# Nanobody mutations at an interface with 4-hydroxybenzoyl-CoA thioesterase

The target is 4-hydroxybenzoyl-CoA thioesterase from Campylobacterales.

Target sequence: MLKRRYEFRAEFFDADPMGIMWHGNHVKYLEMARCRLFDELDFNYIKMKNNGFALPIVKIDIKYINPIHFNDDFIVEISLLDCDITLKFCYIILSKDGIKISKASTTQVAVTLDNQTLYSIPNELKTAILKAKSL

Starting nanobody, numbered sequentially along the chain: EVQLLESGGGLVQPGGSLRLSCAASGRPISEFNMAWFRQAPGKERELVSEINVFDYKLYADSVKGRFTISRDNSKNTLYLQMNSLKPEDTAVYYCNAERILLGGSENYWGQGTLVTVSS

This is the structural model for those sequences.
């Protein structure tokens, strides 16, 4: 089971005129958390490209519960749901006090660098994930 | 403060089923990531299954398709339905409640319930 938590602070440029994080910026923080996870796996998107594949997002689901305000600290928990045919993550965003902010999931597929879909997630990435599960 | 009390453990033959319960008091389980852990003799405690504050369910590879985690917020109770039990499922099963906070978490543990799978 692979799960990580990352802490962020809502920046001035994340907020709308009411001082509330614009709903699209929740998606930005999902990406930031996923990128940090891949860096911890020592298998980031640059390394994926060097290994001949990319992982485009093909589906995002998100539900908004409570707002994040400018200068709020918050937590993104990212969990691996599936890494066989597709790569699926779920995310929970929580306030500094553990209050529910939003939930999300993403689905990625592996493609060659000329955008042909692979039948499954490449073994190099599965191996990196398996190694991280033992920690 | 949260208090957790597991029940439903016992002796069962391979292929059998058990349902574990974890009754919580003090705070609503809806505020927590709830989980089942297990510890076999001579082994480290391992995560079996988790249901997070948004009801996303996670399972260890060794139990996928056989175990089902669920909760009933009205009864403040966490469940683990264990089907197709194998001798390697023999362990003490622990209920865990975790509240995620900036910089850390609050963790509460039950005392455990023993599950023995043998002929």
């Amino acid at each position: 089971m692979l799960k990580r938590r990352y802490e962020f602070r809502a920046e001035f440029f994340d907020a709308d005129p009411m001082g509330i994080m614009w709903h699209g910026n929740h998606v930005k923080y999902l990406e930031m958390a996923r990128c940090r996870l891949f860096d911890e796996l020592d298998f980031n998107y640059i390394k994926m490209k060097n290994n001949g594949f990319a992982l485009p997002i093909v589906k995002i689901d998100i539900k908004y519960i409570n707002p994040i305000h400018f200068n709020d600290d918050f937590i993104v928990e990212i969990s691996l749901l599936d890494c066989d045919i597709t790569l699926k993550f779920c995310y929970i965003i929580l306030s500094k006090d553990g209050i529910k902010i939003s939930k999300a999931s993403t689905t990625q597929v592996a493609v060659t660098l000329d955008n042909q879909t692979l039948y499954s997630i490449p073994n190099e990435l599965k191996t990196a994930i398996l190694k991280a599960k033992s920690l | 403060e949260v208090q957790l009390l597991e029940s439903g453990g016992g002796l069962v033959q391979p292929g059998g089923s058990l349902r574990l319960s974890c009754a919580a008091s003090g705070r609503p389980i809806s505020e927590f990531n709830m989980a089942w852990f297990r510890q076999a003799p001579g082994k480290e405690r391992e995560l079996v299954s988790e249901i997070n504050v948004f009801d996303y369910k996670l399972y260890a590879d060794s139990v996928k398709g056989r175990f089902t985690i669920s909760r009933d917020n009205s009864k403040n109770t966490l469940y683990l339905q264990m089907n197709s039990l194998k001798p390697e499922d023999t362990a003490v099963y622990y209920c865990n409640a975790e509240r995620i906070l900036l910089g850390g978490s609050e963790n509460y543990w039950g005392q455990g319930t023993l599950v023995t799978v043998s002929s």

All structures and mutation effects are computed predictions, not measurements.

## CDR2 and CDR3 side chains

Round 1. Under V53A, the interface is predicted to become weaker. Binder Val53, in CDR2, packs against target Lys100 and hydrogen-bonds to it through the backbone. Alanine keeps the bond but loses the packing, which probably explains the decline. The starting design remains the incumbent, the best so far.

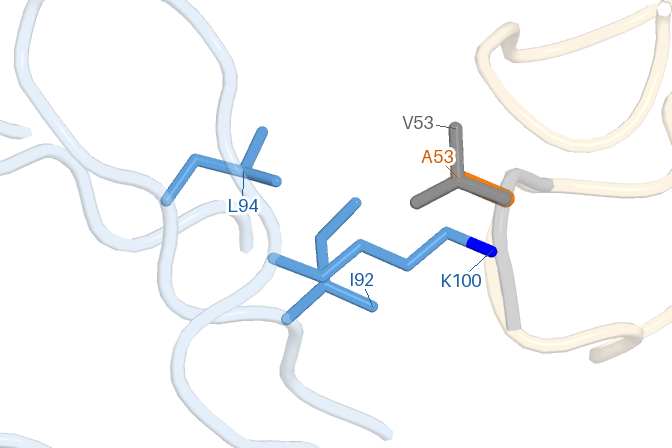
V53A near target Ile92, Leu94 and Lys100, with the old side chain gray, the new one orange and target residues blue. Each close-up shows one of several predicted models, with close polar atoms joined by dashes; the text follows the consensus of the predictions, so the two can differ.

Round 2. The L58F variant's predicted engagement with the target intensifies. In CDR2, Leu58 touches target Met1 and Ser79, while phenylalanine also reaches target Leu81 and Cys90. Binder Tyr56 gains contact with target Leu81 but loses its packing on target Lys103 and its hydrogen bond to target Ala104. A salt bridge from binder Asp61 to target Lys133 also disappears. Wider coverage of a mostly nonpolar patch appears to outweigh these losses, and L58F is carried forward.

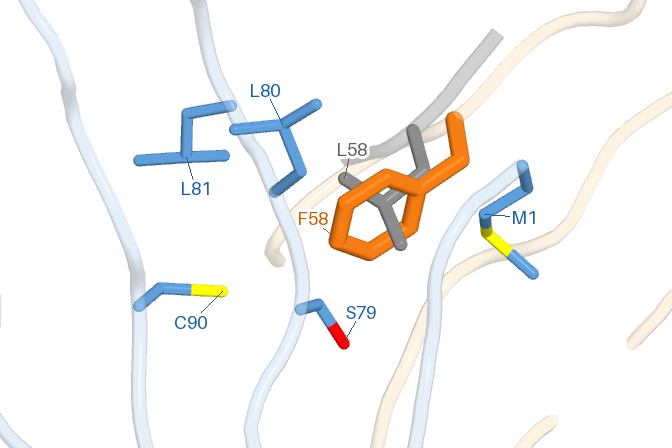
L58F with target Met1, Ser79, Leu80, Leu81 and Cys90.

Round 3. If R99N is engineered into the binder, the target is expected to find it a looser partner. Arg99, in CDR3, donates a hydrogen bond to the backbone of target Asp97. Asparagine makes no lasting contact, presumably because it is too short. Arg99 stays.

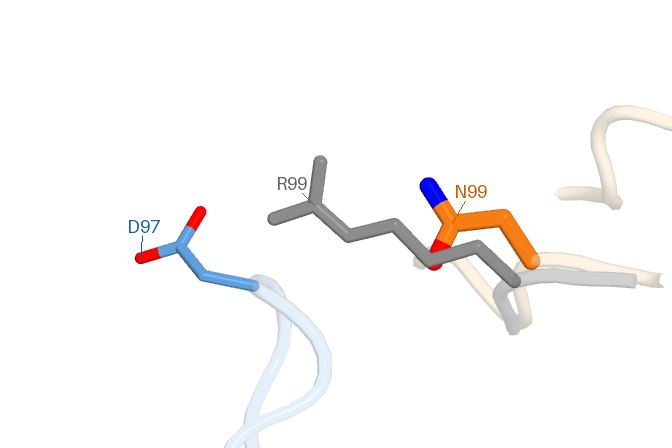
R99N with target Asp97.

Round 4. With I100T installed, the nanobody is predicted to be an inferior binder. Ile100, in CDR3, rests against target Arg5, Ile75 and Leu94. Threonine keeps these contacts and adds hydrogen bonds to target Arg5 and Glu77, while binder Asn52 meets target Ile92. The contacts alone do not explain the decline, although the new bonds may not repay the cost of burying a hydroxyl. Ile100 stays.

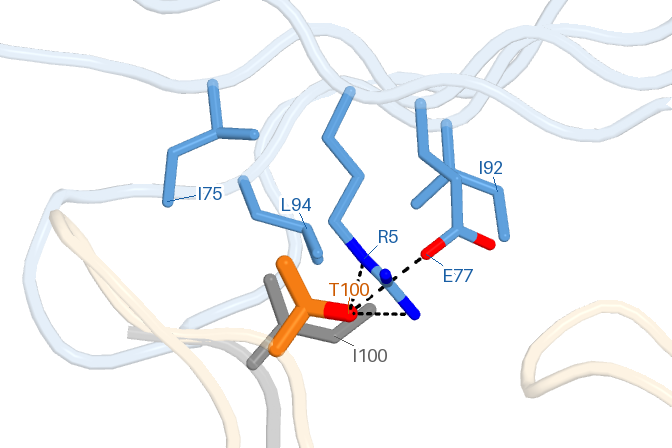
I100T with target Arg5, Ile75, Glu77, Ile92 and Leu94.

Round 5. Given F58V, modelled binding drops sharply. Valine at this CDR2 position retains only target Met1, giving up Ser79, Leu81 and Cys90. Binder Tyr56 recovers its bond to target Ala104 but leaves target Leu81. The order of phenylalanine, then leucine, then valine suggests that hydrophobic reach matters here. Phe58 stays.

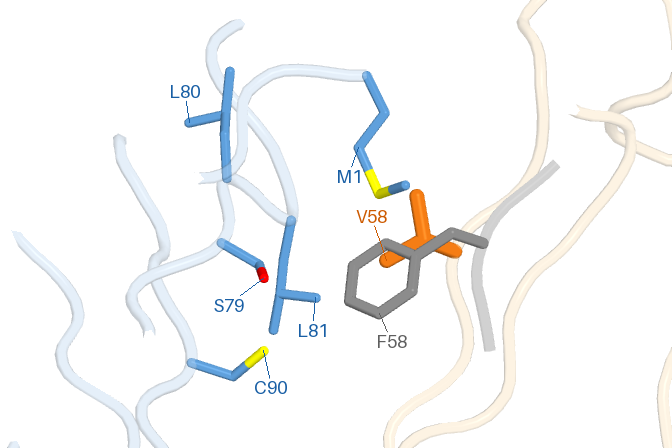
F58V with target Met1, Ser79, Leu80, Leu81 and Cys90.

Round 6. Under L101F, the computed interface becomes neither stronger nor weaker. Both residues at this CDR3 position lie against target Asp97 alone, so the ring finds no new partner. Binder Tyr56 regains its contacts with target Lys103 and Ala104, without evident benefit. The incumbent keeps Leu101.

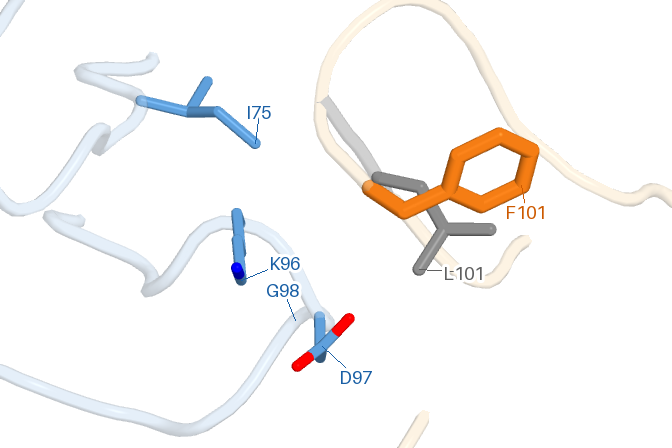
L101F with target Ile75, Lys96, Asp97 and Gly98.

## The surface around target Lys100

Round 7. With V53Y and R99N together, predicted engagement fades markedly. Binder Tyr53 spreads over target Ile92, Leu94 and Lys100 but loses the backbone hydrogen bond to Lys100, and binder Asn52 picks up target Ile92. Binder Asn99 again lacks the bond to target Asp97. R99N alone costs less, so tyrosine probably adds to the damage, though it is not tested separately. Neither mutation is kept.

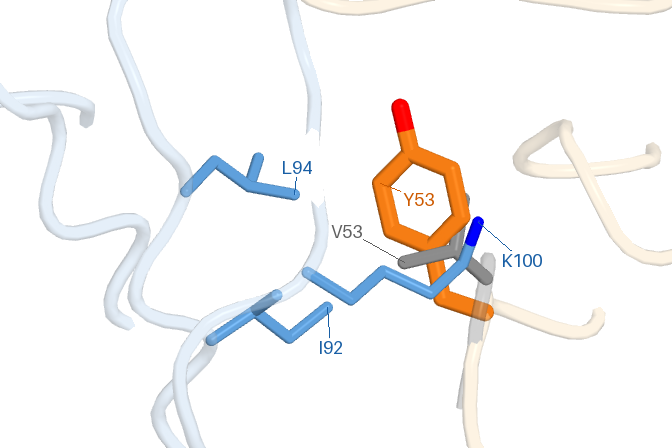
V53Y with target Ile92, Leu94 and Lys100.

Round 8. If V53I is introduced, the target is expected to find the binder an essentially unchanged partner. Isoleucine extends the packing from target Lys100 to Ile92 and Leu94, and binder Asn52 also touches target Ile92, but the backbone bond to Lys100 is lost. The gain and loss may cancel. Binder Val53 stays.

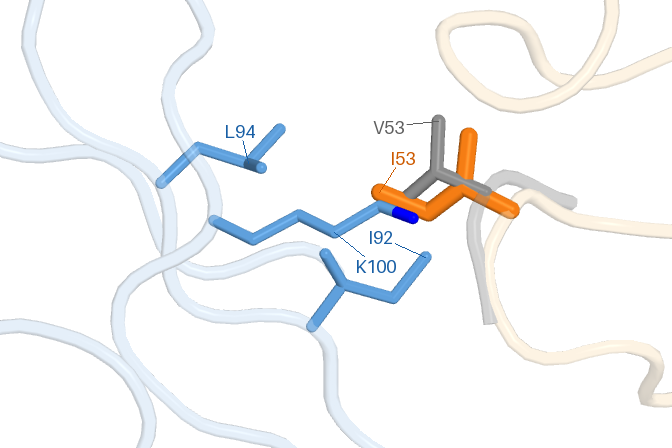
V53I with target Ile92, Leu94 and Lys100.

Round 9. With E31N and V53A installed, the nanobody is predicted to be a superior binder. In CDR1, Glu31 has no consistent partner, whereas Asn31 packs against target Ile99 and Lys100 and hydrogen-bonds to the Lys100 backbone. Binder Ala53 now keeps both the backbone bond and the packing with that lysine. Binder Asn52 and Tyr56 gain contact with target Ile92, and Tyr56 also with target Lys103.

Since V53A alone is unfavorable in the starting design, the gain plausibly comes from Asn31 or from the combination, but no variant isolates E31N. Both mutations join the incumbent.

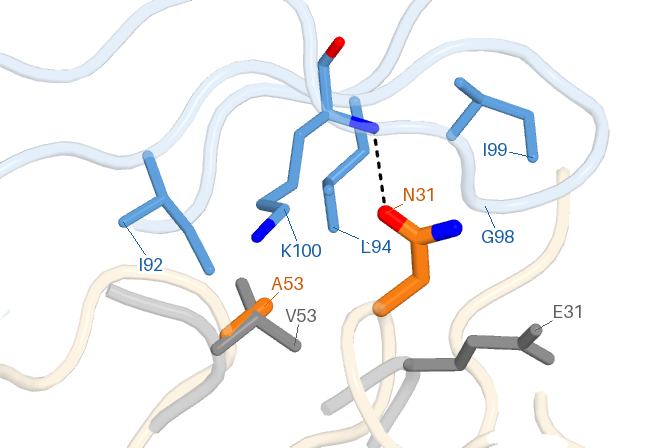
E31N and V53A with target Ile92, Leu94, Gly98, Ile99 and Lys100.

## Packing against the target's strands

Round 10. Given I100V, modelled binding stays level. Like isoleucine, valine at this CDR3 position contacts target Arg5, Ile75 and Leu94 and shares a backbone hydrogen bond with target Gly98. Binder Glu98 comes near the like-charged target Glu77, with no clear cost. Valine and threonine have similar shapes, so the decline in round 4 more likely reflects polarity than size. Binder Ile100 stays.

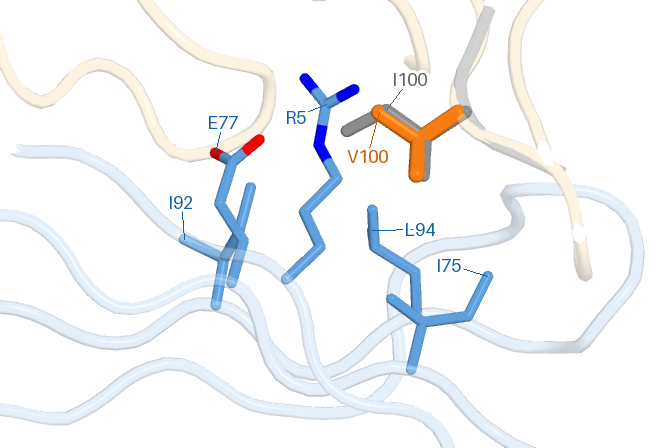
I100V with target Arg5, Ile75, Glu77, Ile92 and Leu94.

Round 11. Under Y56F, the predicted strength of the interface is about the same. In this incumbent, Tyr56 of CDR2 lies against target Cys90, Ile92 and Lys103 and hydrogen-bonds to the backbone of target Ala104. Phenylalanine preserves the packing and loses only the bond, suggesting that the hydroxyl contributes little. Tyr56 stays.

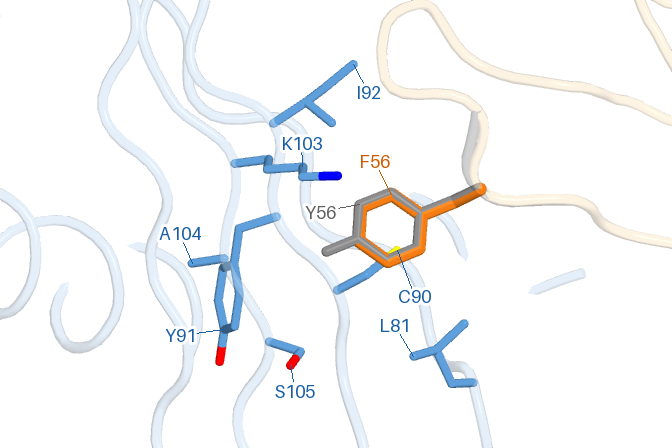
Y56F with target Leu81, Cys90, Tyr91, Ile92, Lys103, Ala104 and Ser105.

Round 12. The F54G variant's computed engagement with the target intensifies. Phe54, in CDR2, contacts target Ile65, Ile92, Lys100, Ser102 and Lys103. Glycine exchanges all of this for a backbone hydrogen bond to target Lys103. Binder Tyr56 shifts from target Ile92 and Lys103 toward Ser105, and binder Phe58 loses target Cys90. In CDR3, Leu102 gains contact with target Ile75, and Glu98 approaches target Glu77.

Removing the ring may let the loop settle against the target strand, or glycine may allow a more suitable backbone conformation. Either way, a side chain with many contacts is not necessarily a helpful one. F54G is carried forward.

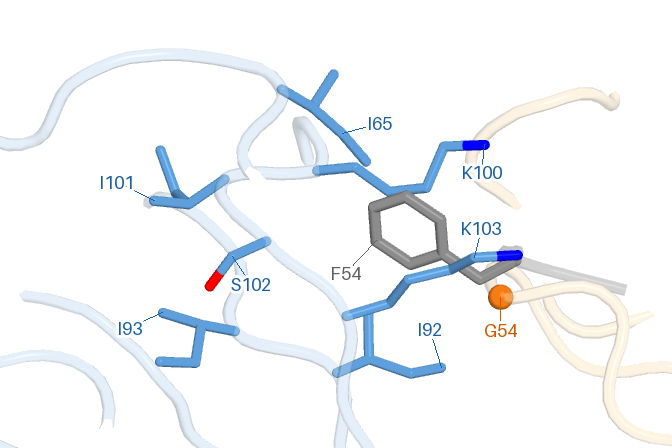
F54G with target Ile65, Ile92, Ile93, Lys100, Ile101, Ser102 and Lys103.

## The CDR3 tip and binder position 56

Round 13. If L102Q is engineered into the binder, the target is expected to find it a comparable partner. Leu102, in CDR3, touches target Glu7, Asp73, Ile75 and Lys96. Glutamine gives up Glu7 and Ile75 but adds a hydrogen bond to Asp73, apparently an even trade. The backbone-to-backbone bond with target Lys96 persists, which may also explain the tolerance. The incumbent keeps Leu102.

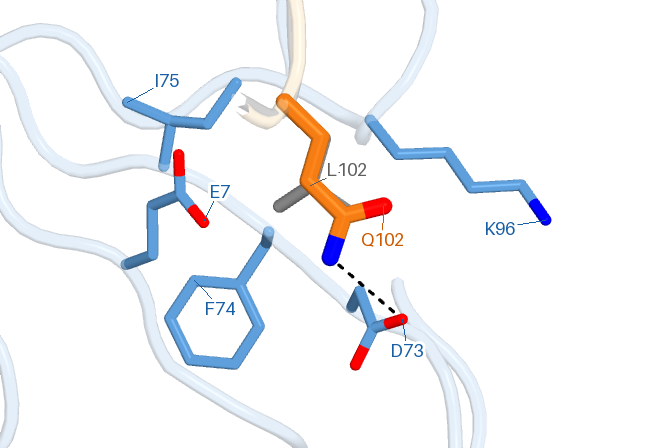
L102Q with target Glu7, Asp73, Phe74, Ile75 and Lys96.

Round 14. With L101I installed, the nanobody is predicted to be an equivalent binder. Isoleucine rests on target Asp97 just as leucine and phenylalanine do, so the exact shape of this CDR3 side chain seems unimportant. Binder Leu101 stays.

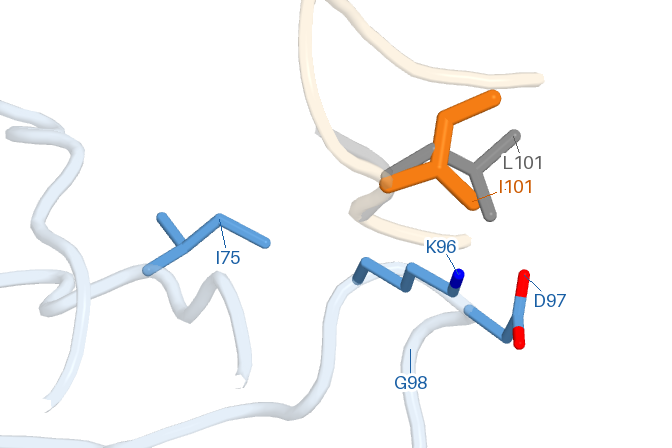
L101I with target Ile75, Lys96, Asp97 and Gly98.

Round 15. Given Y56S and L101N, modelled binding drops. Binder Tyr56 covers target Leu81, Cys90 and Ser105 and bonds to Ala104, whereas serine only grazes Cys90. Binder Asn101 replaces packing on target Asp97 with glancing contacts to Ile75, Lys96 and Asp97. Binder Arg99 gains packing and a hydrogen bond with target Gly98, while binder Leu102 loses target Ile75. Loss of the aromatic ring is a plausible cause, but the two mutations cannot be separated. Neither is kept.

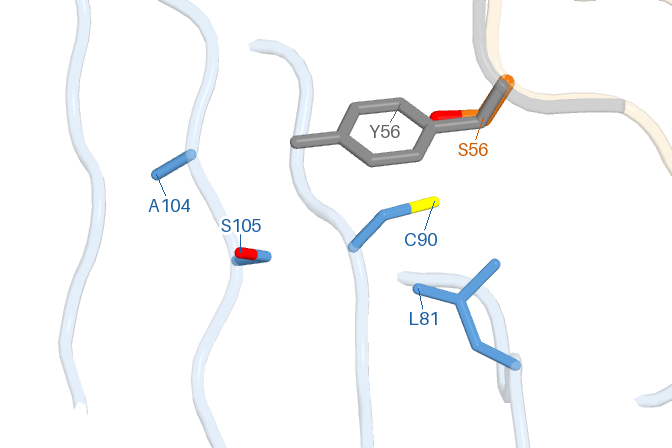
Y56S with target Leu81, Cys90, Ala104 and Ser105.

Round 16. Under G104P, the interface is predicted to become neither stronger nor weaker. Gly104, in CDR3, only brushes target Glu7, and proline has no stable contact. The backbone bond between binder Ile100 and target Gly98 is lost, but binder Glu98 also moves away from the like charge of target Glu77. These effects may offset each other. Gly104 stays.

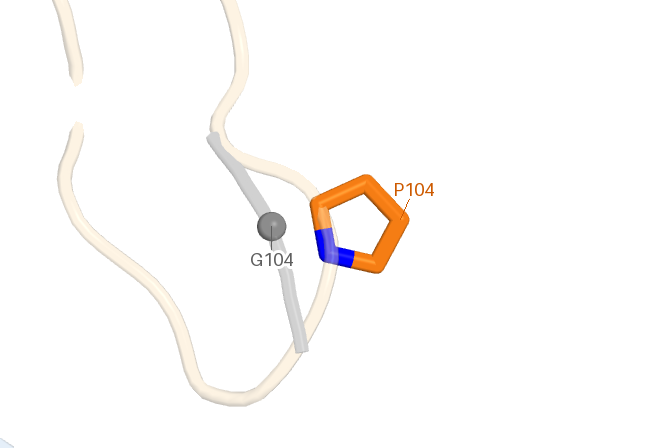
G104P, with no target residue close enough to be drawn.

Round 17. The Y56F variant, now built on the incumbent containing Gly54, remains steady in predicted engagement. Phenylalanine keeps the CDR2 packing against target Leu81, Cys90 and Ser105 and loses the bond to target Ala104. As in round 11, the hydroxyl appears dispensable. The incumbent keeps Tyr56.

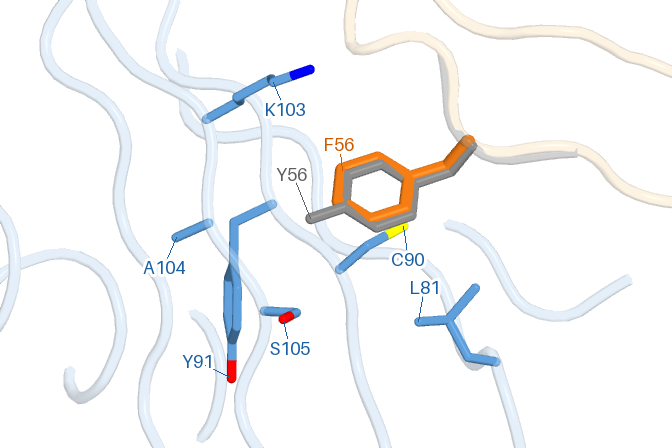
Y56F with target Leu81, Cys90, Tyr91, Lys103, Ala104 and Ser105.

## The whole interface

The best design carries E31N, V53A, F54G and L58F. Its interface is modelled with confidence, and its predicted binding is far better than that of the starting nanobody.

Final sequence: EVQLLESGGGLVQPGGSLRLSCAASGRPISNFNMAWFRQAPGKERELVSEINAGDYKFYADSVKGRFTISRDNSKNTLYLQMNSLKPEDTAVYYCNAERILLGGSENYWGQGTLVTVSS

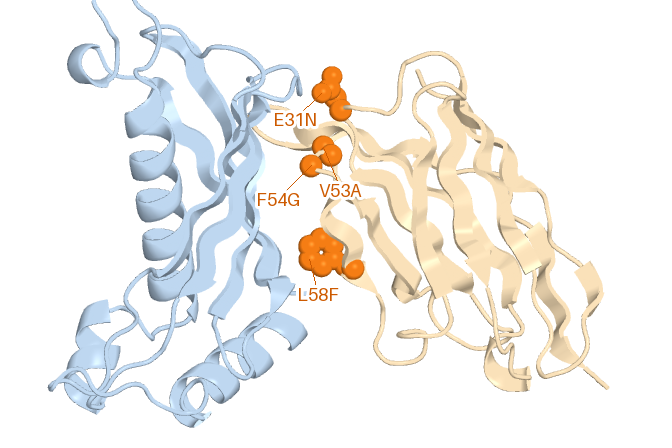
The final complex, with the target pale blue, the binder pale orange and the side chains that differ from the start as orange spheres.

In CDR2, the predictions favor aromatic side chains over the target patch around Leu81 and Cys90. The clearest case is binder position 58, where phenylalanine spans target Met1, Ser79 and Leu81. Position 56 accepts tyrosine or phenylalanine. Nearby, backbone hydrogen bonds seem more useful than bulk: binder Gly54 bonds to target Lys103, and binder Ala53, favored only alongside Asn31 in CDR1, joins that residue in holding target Lys100.

In CDR3, the predictions favor arginine at position 99, reaching the backbone of target Asp97, and a nonpolar isoleucine or valine at 100, against target Arg5 and Leu94. Binder position 101 accepts several hydrophobic residues, 102 accepts leucine or glutamine, and 104 accepts glycine or proline. Salt bridges from binder Glu50 to target Lys3, and from binder Glu98 to target Lys3 and Arg5, also feature in the model, but their value is untested.

The binder changes that the predictions disfavor are a smaller side chain at 58, threonine at 100, asparagine at 99 and alanine at 53 on its own. Tyrosine at 53, serine at 56 and asparagine at 101 also warrant caution, although each appears only within an unfavorable pair.